# Nanobody variants against a bacterial cupin type-2 domain-containing protein

Target sequence: MSDDDRPTEDAQHVWAFDDAEFKEVRPGFRRRVWSSDDMMLTFWRIEEGRGPTPYDNHPDNEQWGVVLKGKLDFRIGSDERRTLGPGDVYWAPKGHDHGDSLFIGDPEHGETWILDIFTPPREEYLGG

Starting nanobody, numbered sequentially along the chain: QVQLVESGGGMVQPGGSLRLSCAASGFTFSEYSMSWVRRAPGKGPEWVSVIYRVLSATSYADSVEGRFTISRDNAKNTLYLQMNSLKPEDTALYYCARRTVLGGKLLHDYWGQGTQVTVSS

All structures and changes in binding described here were predicted by computation, and none was measured.

## CDR3 and the contacts around target Glu48 and Pro107

The first variant carried T100N in CDR3, where binder Thr100 had no steady contact with the target. In the presence of T100N, predicted binding appeared enhanced. Asn100 made no steady contact either, so the contacts did not explain the gain. This variant replaced the starting design as the reference, the best design so far, on which each next variant was built and against which it was judged.

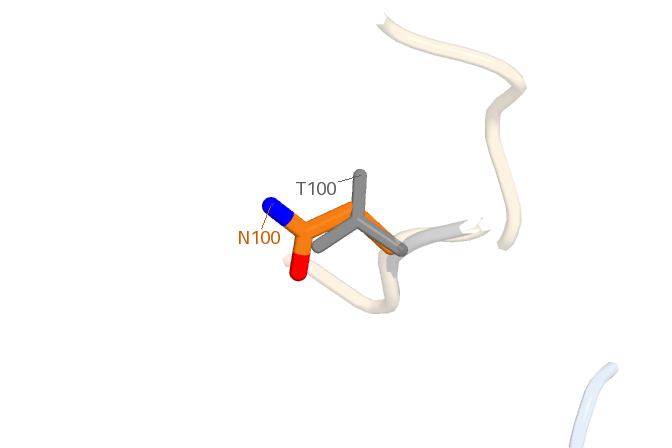
T100N, with the old side chain in gray and the new one in orange; target residues, blue in close-ups, are too distant to be drawn here. These views use one predicted model apiece and draw its polar contacts as dashes; the discussion ignores those that don't recur across predictions.

S33I changed a CDR1 serine that hydrogen-bonded to target Glu48. With S33I, the modelled complex seemed far more loosely bound, and the binder could not be placed reliably. Isoleucine has no hydroxyl, so it probably removed a partner of the Glu48 carboxylate while adding nonpolar bulk beside it.

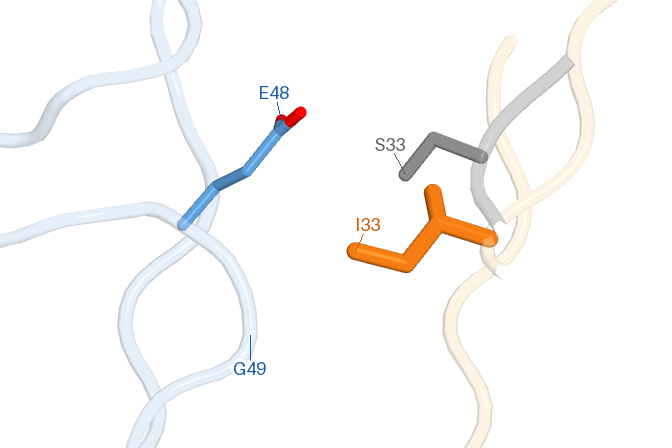
S33I beside target Glu48 and Gly49.

V50I and Y52R were combined in CDR2. Binder Val50 had rested against target Pro107, and Tyr52 against target Glu48, Ile104, Gly105 and Asp106. The prediction was that, should the binder carry both, its affinity would fall steeply. No dependable bound structure emerged. Losing the broad aromatic ring may have mattered, but this variant could not separate the two mutations.

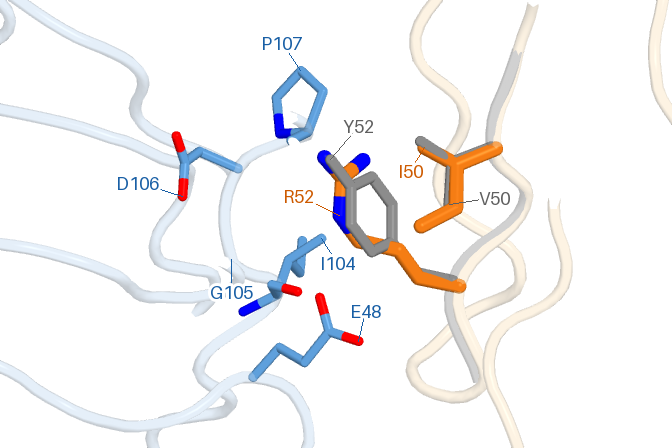
V50I and Y52R laid onto the reference pose, with target Glu48 and Ile104 to Pro107.

V50L and L106V altered the binder's valine at target Pro107 and a CDR3 leucine lying against target Glu108 and His109. The pair probably left the binder holding the target far less tightly, according to the model. The binding geometry was uncertain. Lengthening one side chain and shortening the other may have spoiled the fit along this target loop.

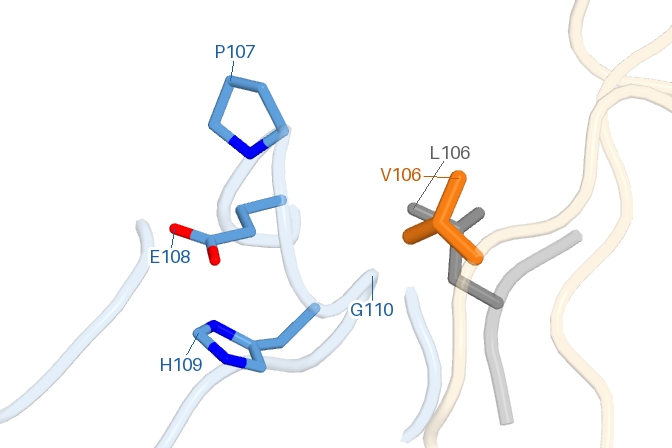
L106V with the target loop from Pro107 to Gly110.

V50W, on its own, put a large aromatic residue in place of the valine touching target Pro107. In its presence, predicted binding appeared greatly diminished. No convincing complex was obtained, plausibly because the space beside the proline could not hold an indole ring. The reference still carried only T100N.

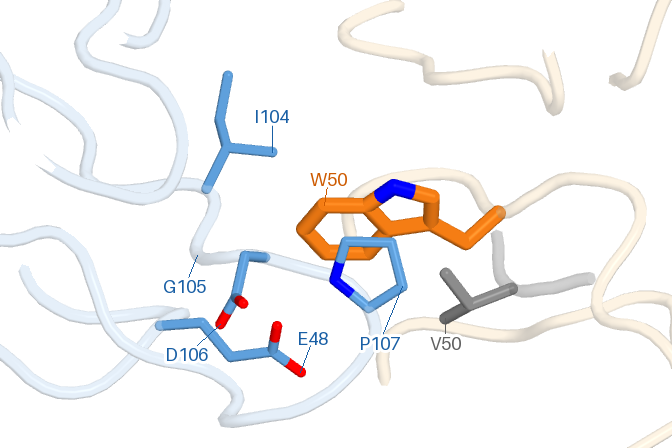
V50W with target Glu48 and Ile104 to Pro107.

## CDR2 and CDR3 along target Glu47 to Gly49

L102S replaced the binder's Leu102, a CDR3 residue with no lasting target contact. With L102S, the modelled complex seemed more tightly bound. Ser102 only grazed target Glu47, too little to account for the gain, although a small polar residue may suit this acidic edge better than leucine. L102S joined T100N in the reference.

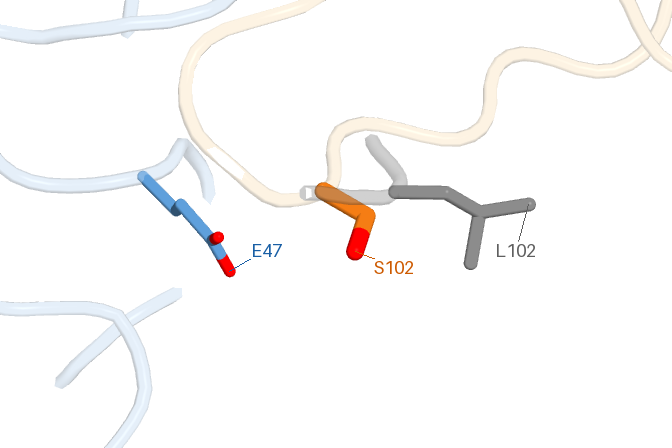
L102S near target Glu47.

V54T introduced a hydroxyl where binder Val54 met target Gly49 and Leu102. Should the binder carry it, affinity was expected to hold roughly steady. Thr54 lay against target Leu102 and Ile104, and the backbone of binder Thr58 gained a hydrogen bond to target Lys71. Threonine's similar size and branching probably let it stand in for valine. The reference kept Val54.

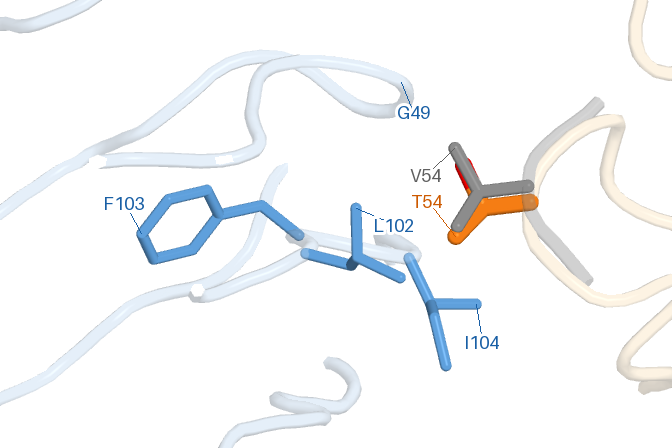
V54T with target Gly49, Leu102, Phe103 and Ile104.

R99K changed a CDR3 arginine that formed a salt bridge with target Glu48, hydrogen-bonded to the backbone of target Asp106 and Pro107, and leaned on that proline. By prediction, R99K probably left the binder attached far less tightly. Its position on the target could not be settled. Positive charge alone seemed insufficient: arginine's flat guanidinium group can span several acceptors in a way that the shorter lysine cannot easily copy.

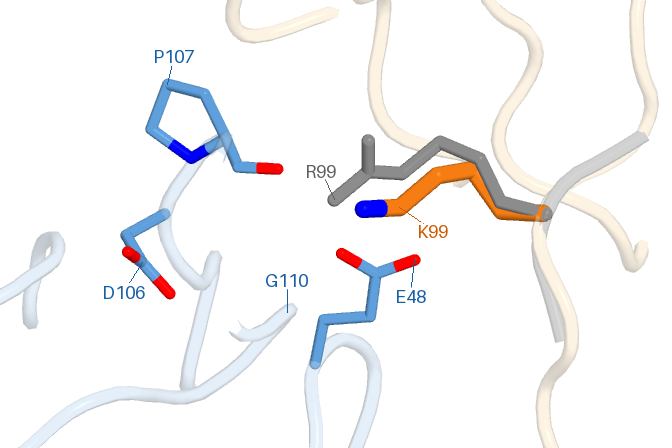
R99K laid onto the reference pose, with target Glu48, Asp106, Pro107 and Gly110.

V101R placed a positive charge where CDR3 Val101 nestled among target Glu47, Glu48 and Gly110. In the presence of V101R, computed binding appeared diminished. Arg101 touched Glu47, formed a salt bridge with it and hydrogen-bonded to the backbone of target His109 and Gly110. The bond from the binder's Thr58 backbone to target Lys71 also appeared. These polar gains apparently did not repay the loss of valine's close fit against Glu48 and Gly110.

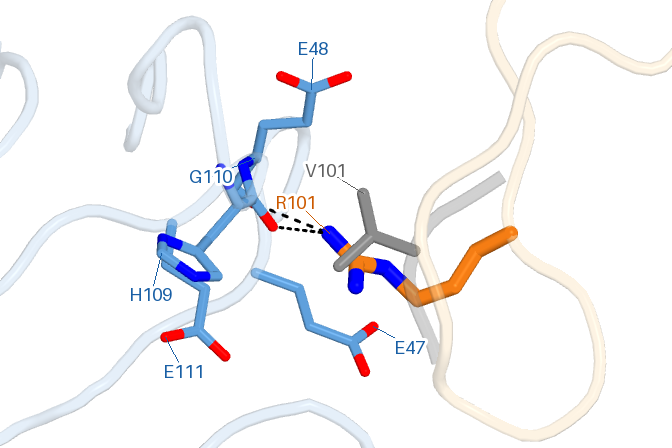
V101R with target Glu47, Glu48 and His109 to Glu111.

R53E reversed the charge of binder Arg53, which touched target Gly49 and sat near the like-charged target Arg50. With R53E, the predicted complex seemed more loosely bound. Glu53 made only glancing contact with target Glu48 and Gly49, while binder Tyr52 lost contact with target Asp106 and gained a hydrogen bond to the backbone of target Gly105. The mutation may simply have traded repulsion from Arg50 for repulsion from Glu48.

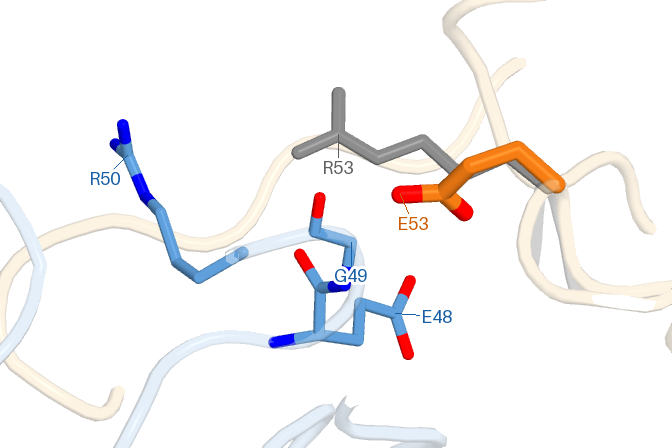
R53E with target Glu48, Gly49 and Arg50.

V101L lengthened the binder side chain between target Glu47, Glu48 and Gly110 while keeping it nonpolar. It probably left the binder gripping less tightly, the model suggested. Leu101 still reached both glutamates but no longer met Gly110, implying that valine's compact shape mattered as well as its hydrophobicity.

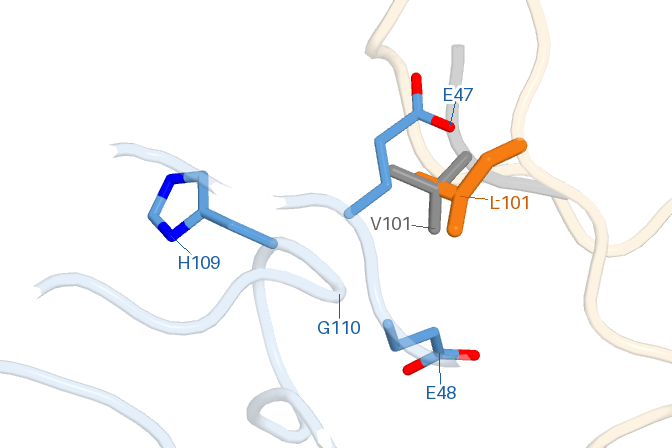
V101L with target Glu47, Glu48, His109 and Gly110.

Y52H and R53K changed neighbouring CDR2 residues. Tyr52 had covered target Glu48 and Ile104 to Asp106, and Arg53 had touched target Gly49 near Arg50. Should the binder carry both, its affinity was predicted to fall sharply. Lys53 stayed against Gly49. His52 kept Ile104 and Gly105 and hydrogen-bonded to the latter's backbone, but lost Glu48 and Asp106. The bond from binder Ser33 to Glu48 also disappeared. The smaller ring was a plausible cause, though neither mutation was tested alone.

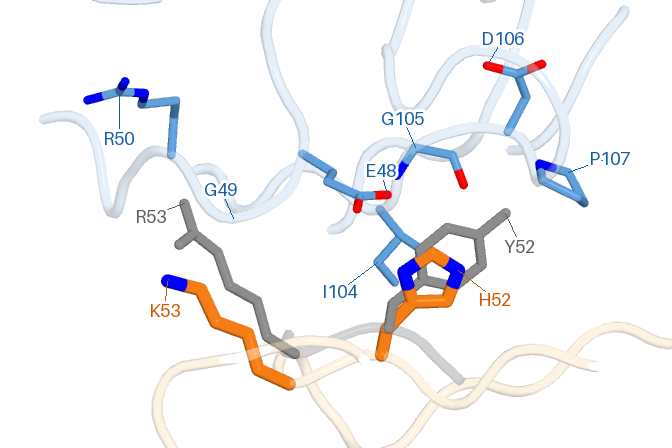
Y52H and R53K with target Glu48 to Arg50 and Ile104 to Pro107.

V101H set an imidazole ring where the binder's valine contacted target Glu47, Glu48 and Gly110. In its presence, modelled binding appeared much diminished. His101 retained the glutamates but lost Gly110. Binder Leu106 also left target His109, while binder Leu107 met target Glu108, suggesting that the ring displaced part of CDR3. Like arginine and leucine, histidine seemed too large for this site.

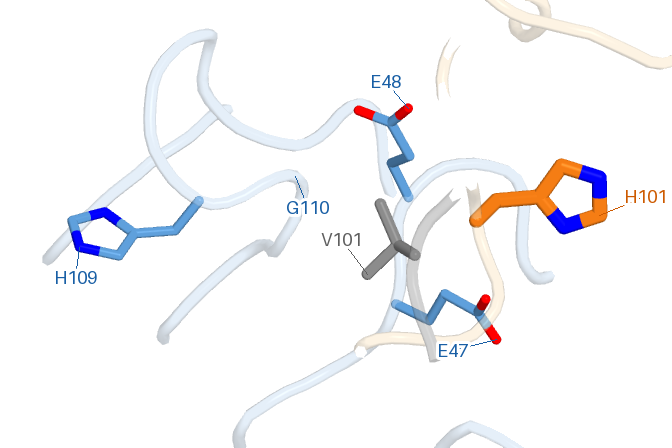
V101H with target Glu47, Glu48, His109 and Gly110.

V50I was next tested alone, adding one carbon to the binder residue resting on target Pro107. With V50I, the computed complex seemed far more loosely bound. Ile50 lost Pro107 and only brushed target Glu48. Binder Ser33, Tyr52 and Leu106 lost their respective contacts with target Glu48, Asp106 and His109. Tyr52 did gain a hydrogen bond to the target's Gly105 backbone, and binder Leu107 reached target Glu108. Even a little extra bulk apparently shifted the interface, consistent with the earlier variants that enlarged Val50. The reference remained the T100N and L102S design.

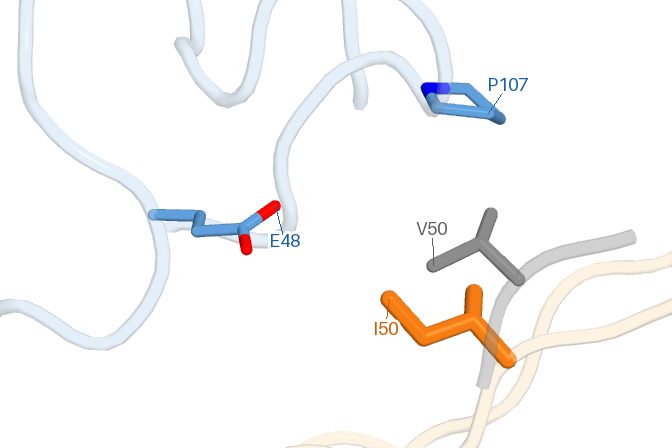
V50I with target Glu48 and Pro107.

## The target strand at Lys71 and Asp73, and the nearby loops

R53M and A57N were made together in CDR2. Arg53 had lain against target Gly49, close to target Arg50, and Ala57 against target Ile104. Should the binder carry both, its affinity was expected to rise. Met53 contacted target Glu48 and Gly49, although binder Tyr52 lost its contact with Glu48. Asn57 kept Ile104 and both touched and hydrogen-bonded to target Lys71, which also bonded to the binder's Thr58 backbone. Neutral methionine may have avoided the repulsion that either charge faced at position 53, and asparagine may have added a polar anchor, but their contributions were not separated. Both entered the reference.

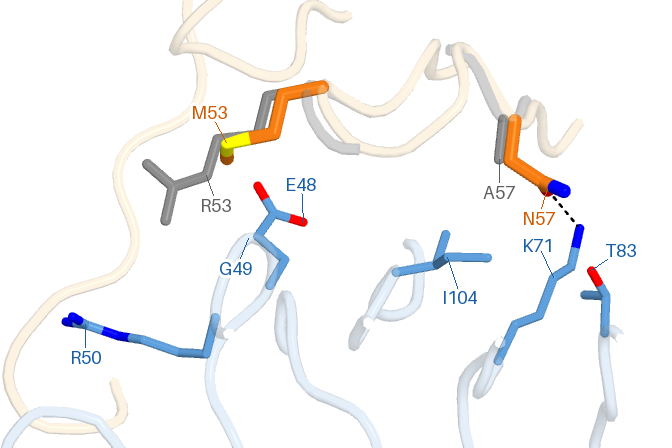
R53M and A57N with target Glu48 to Arg50, Lys71, Thr83 and Ile104.

S59G and R99N shortened two binder residues: Ser59, which touched target Pro107, and Arg99, which linked target Glu48 to the backbone of target Asp106 and Pro107. In the prediction, the pair probably left the binder bound far less tightly, and no trustworthy arrangement was found. Loss of the arginine network was a likely cause given R99K, though the glycine could have contributed.

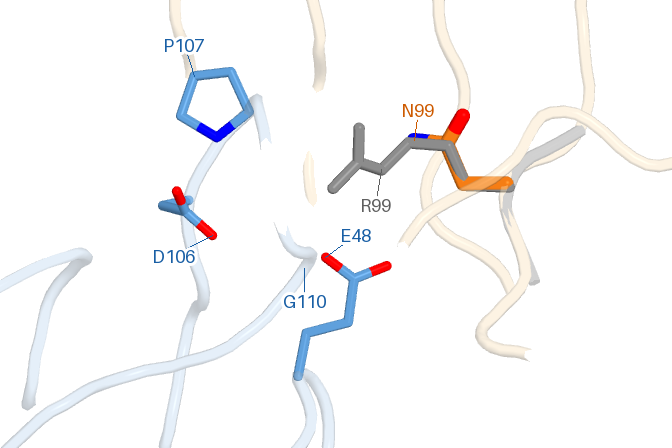
R99N laid onto the reference pose, with target Glu48, Asp106, Pro107 and Gly110.

L55R brought a positive charge to the CDR2 position where leucine lay against target Asp73. In the presence of L55R, predicted binding appeared diminished. Arg55 formed a salt bridge with Asp73 and touched target Leu102, but it also approached target Arg81, and binder Asn57 lost its hold on target Lys71. The repulsion and the lost contacts probably outweighed the salt bridge.

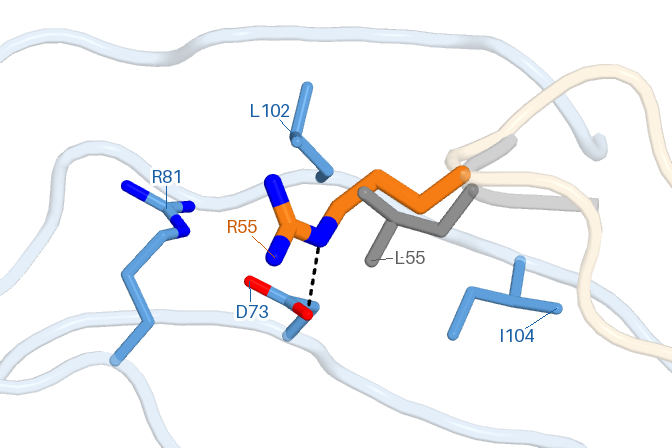
L55R with target Asp73, Arg81, Leu102 and Ile104.

L55F and V101K replaced the binder's leucine at target Asp73 and its valine at target Glu47, Glu48 and Gly110. With both, the modelled complex seemed much more loosely bound, and its structure was too uncertain to read contacts from. Lysine fitted the pattern of larger residues faring poorly at position 101, but the effect of phenylalanine alone remained unknown. Neither mutation was kept.

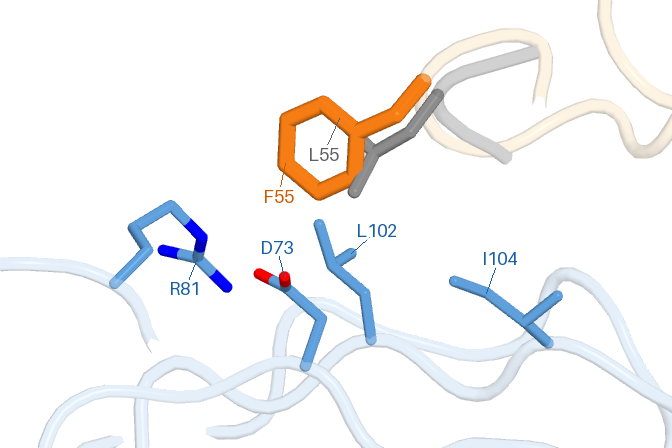
L55F with target Asp73, Arg81, Leu102 and Ile104.

## The whole interface

The best design overall carried R53M, A57N, T100N and L102S. It was predicted to bind far better than the starting nanobody, and its interface was modelled with moderate confidence.

Final sequence: QVQLVESGGGMVQPGGSLRLSCAASGFTFSEYSMSWVRRAPGKGPEWVSVIYMVLSNTSYADSVEGRFTISRDNAKNTLYLQMNSLKPEDTALYYCARRNVSGGKLLHDYWGQGTQVTVSS

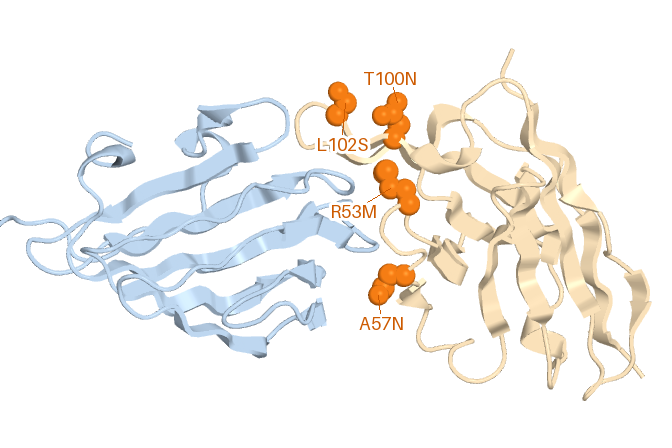
The whole final complex, with the target in pale blue, the binder in pale orange and the side chains that differ from the start as orange spheres.

The predictions favored a binder that fitted closely around target Glu48 and the stretch from Ile104 to Gly110. Binder Ser33 and Arg99 supplied the polar partners for Glu48, with the arginine also holding the target loop's backbone. Binder Tyr52 laid an aromatic face on that stretch, Trp47 and Ser59 met target Pro107, and Leu106 met target His109. Compact valine was preferred at binder positions 50 and 101 over every replacement tried.

Around this core, the favored binder paired a neutral methionine at 53 with an asparagine at 57 that could hydrogen-bond to target Lys71. It accepted valine or threonine at 54 and kept leucine at 55. In CDR3, the small polar Asn100 and Ser102 were favored despite little or no direct contact.

The predictions argued against enlarging binder Val50 or Val101, replacing Ser33 with isoleucine, or giving up Arg99, even for lysine. Replacing Tyr52 also looked costly, although it was only tested in pairs. Charges that complemented one target residue at binder positions 53, 55 or 101 all lowered predicted binding, even where a new salt bridge formed.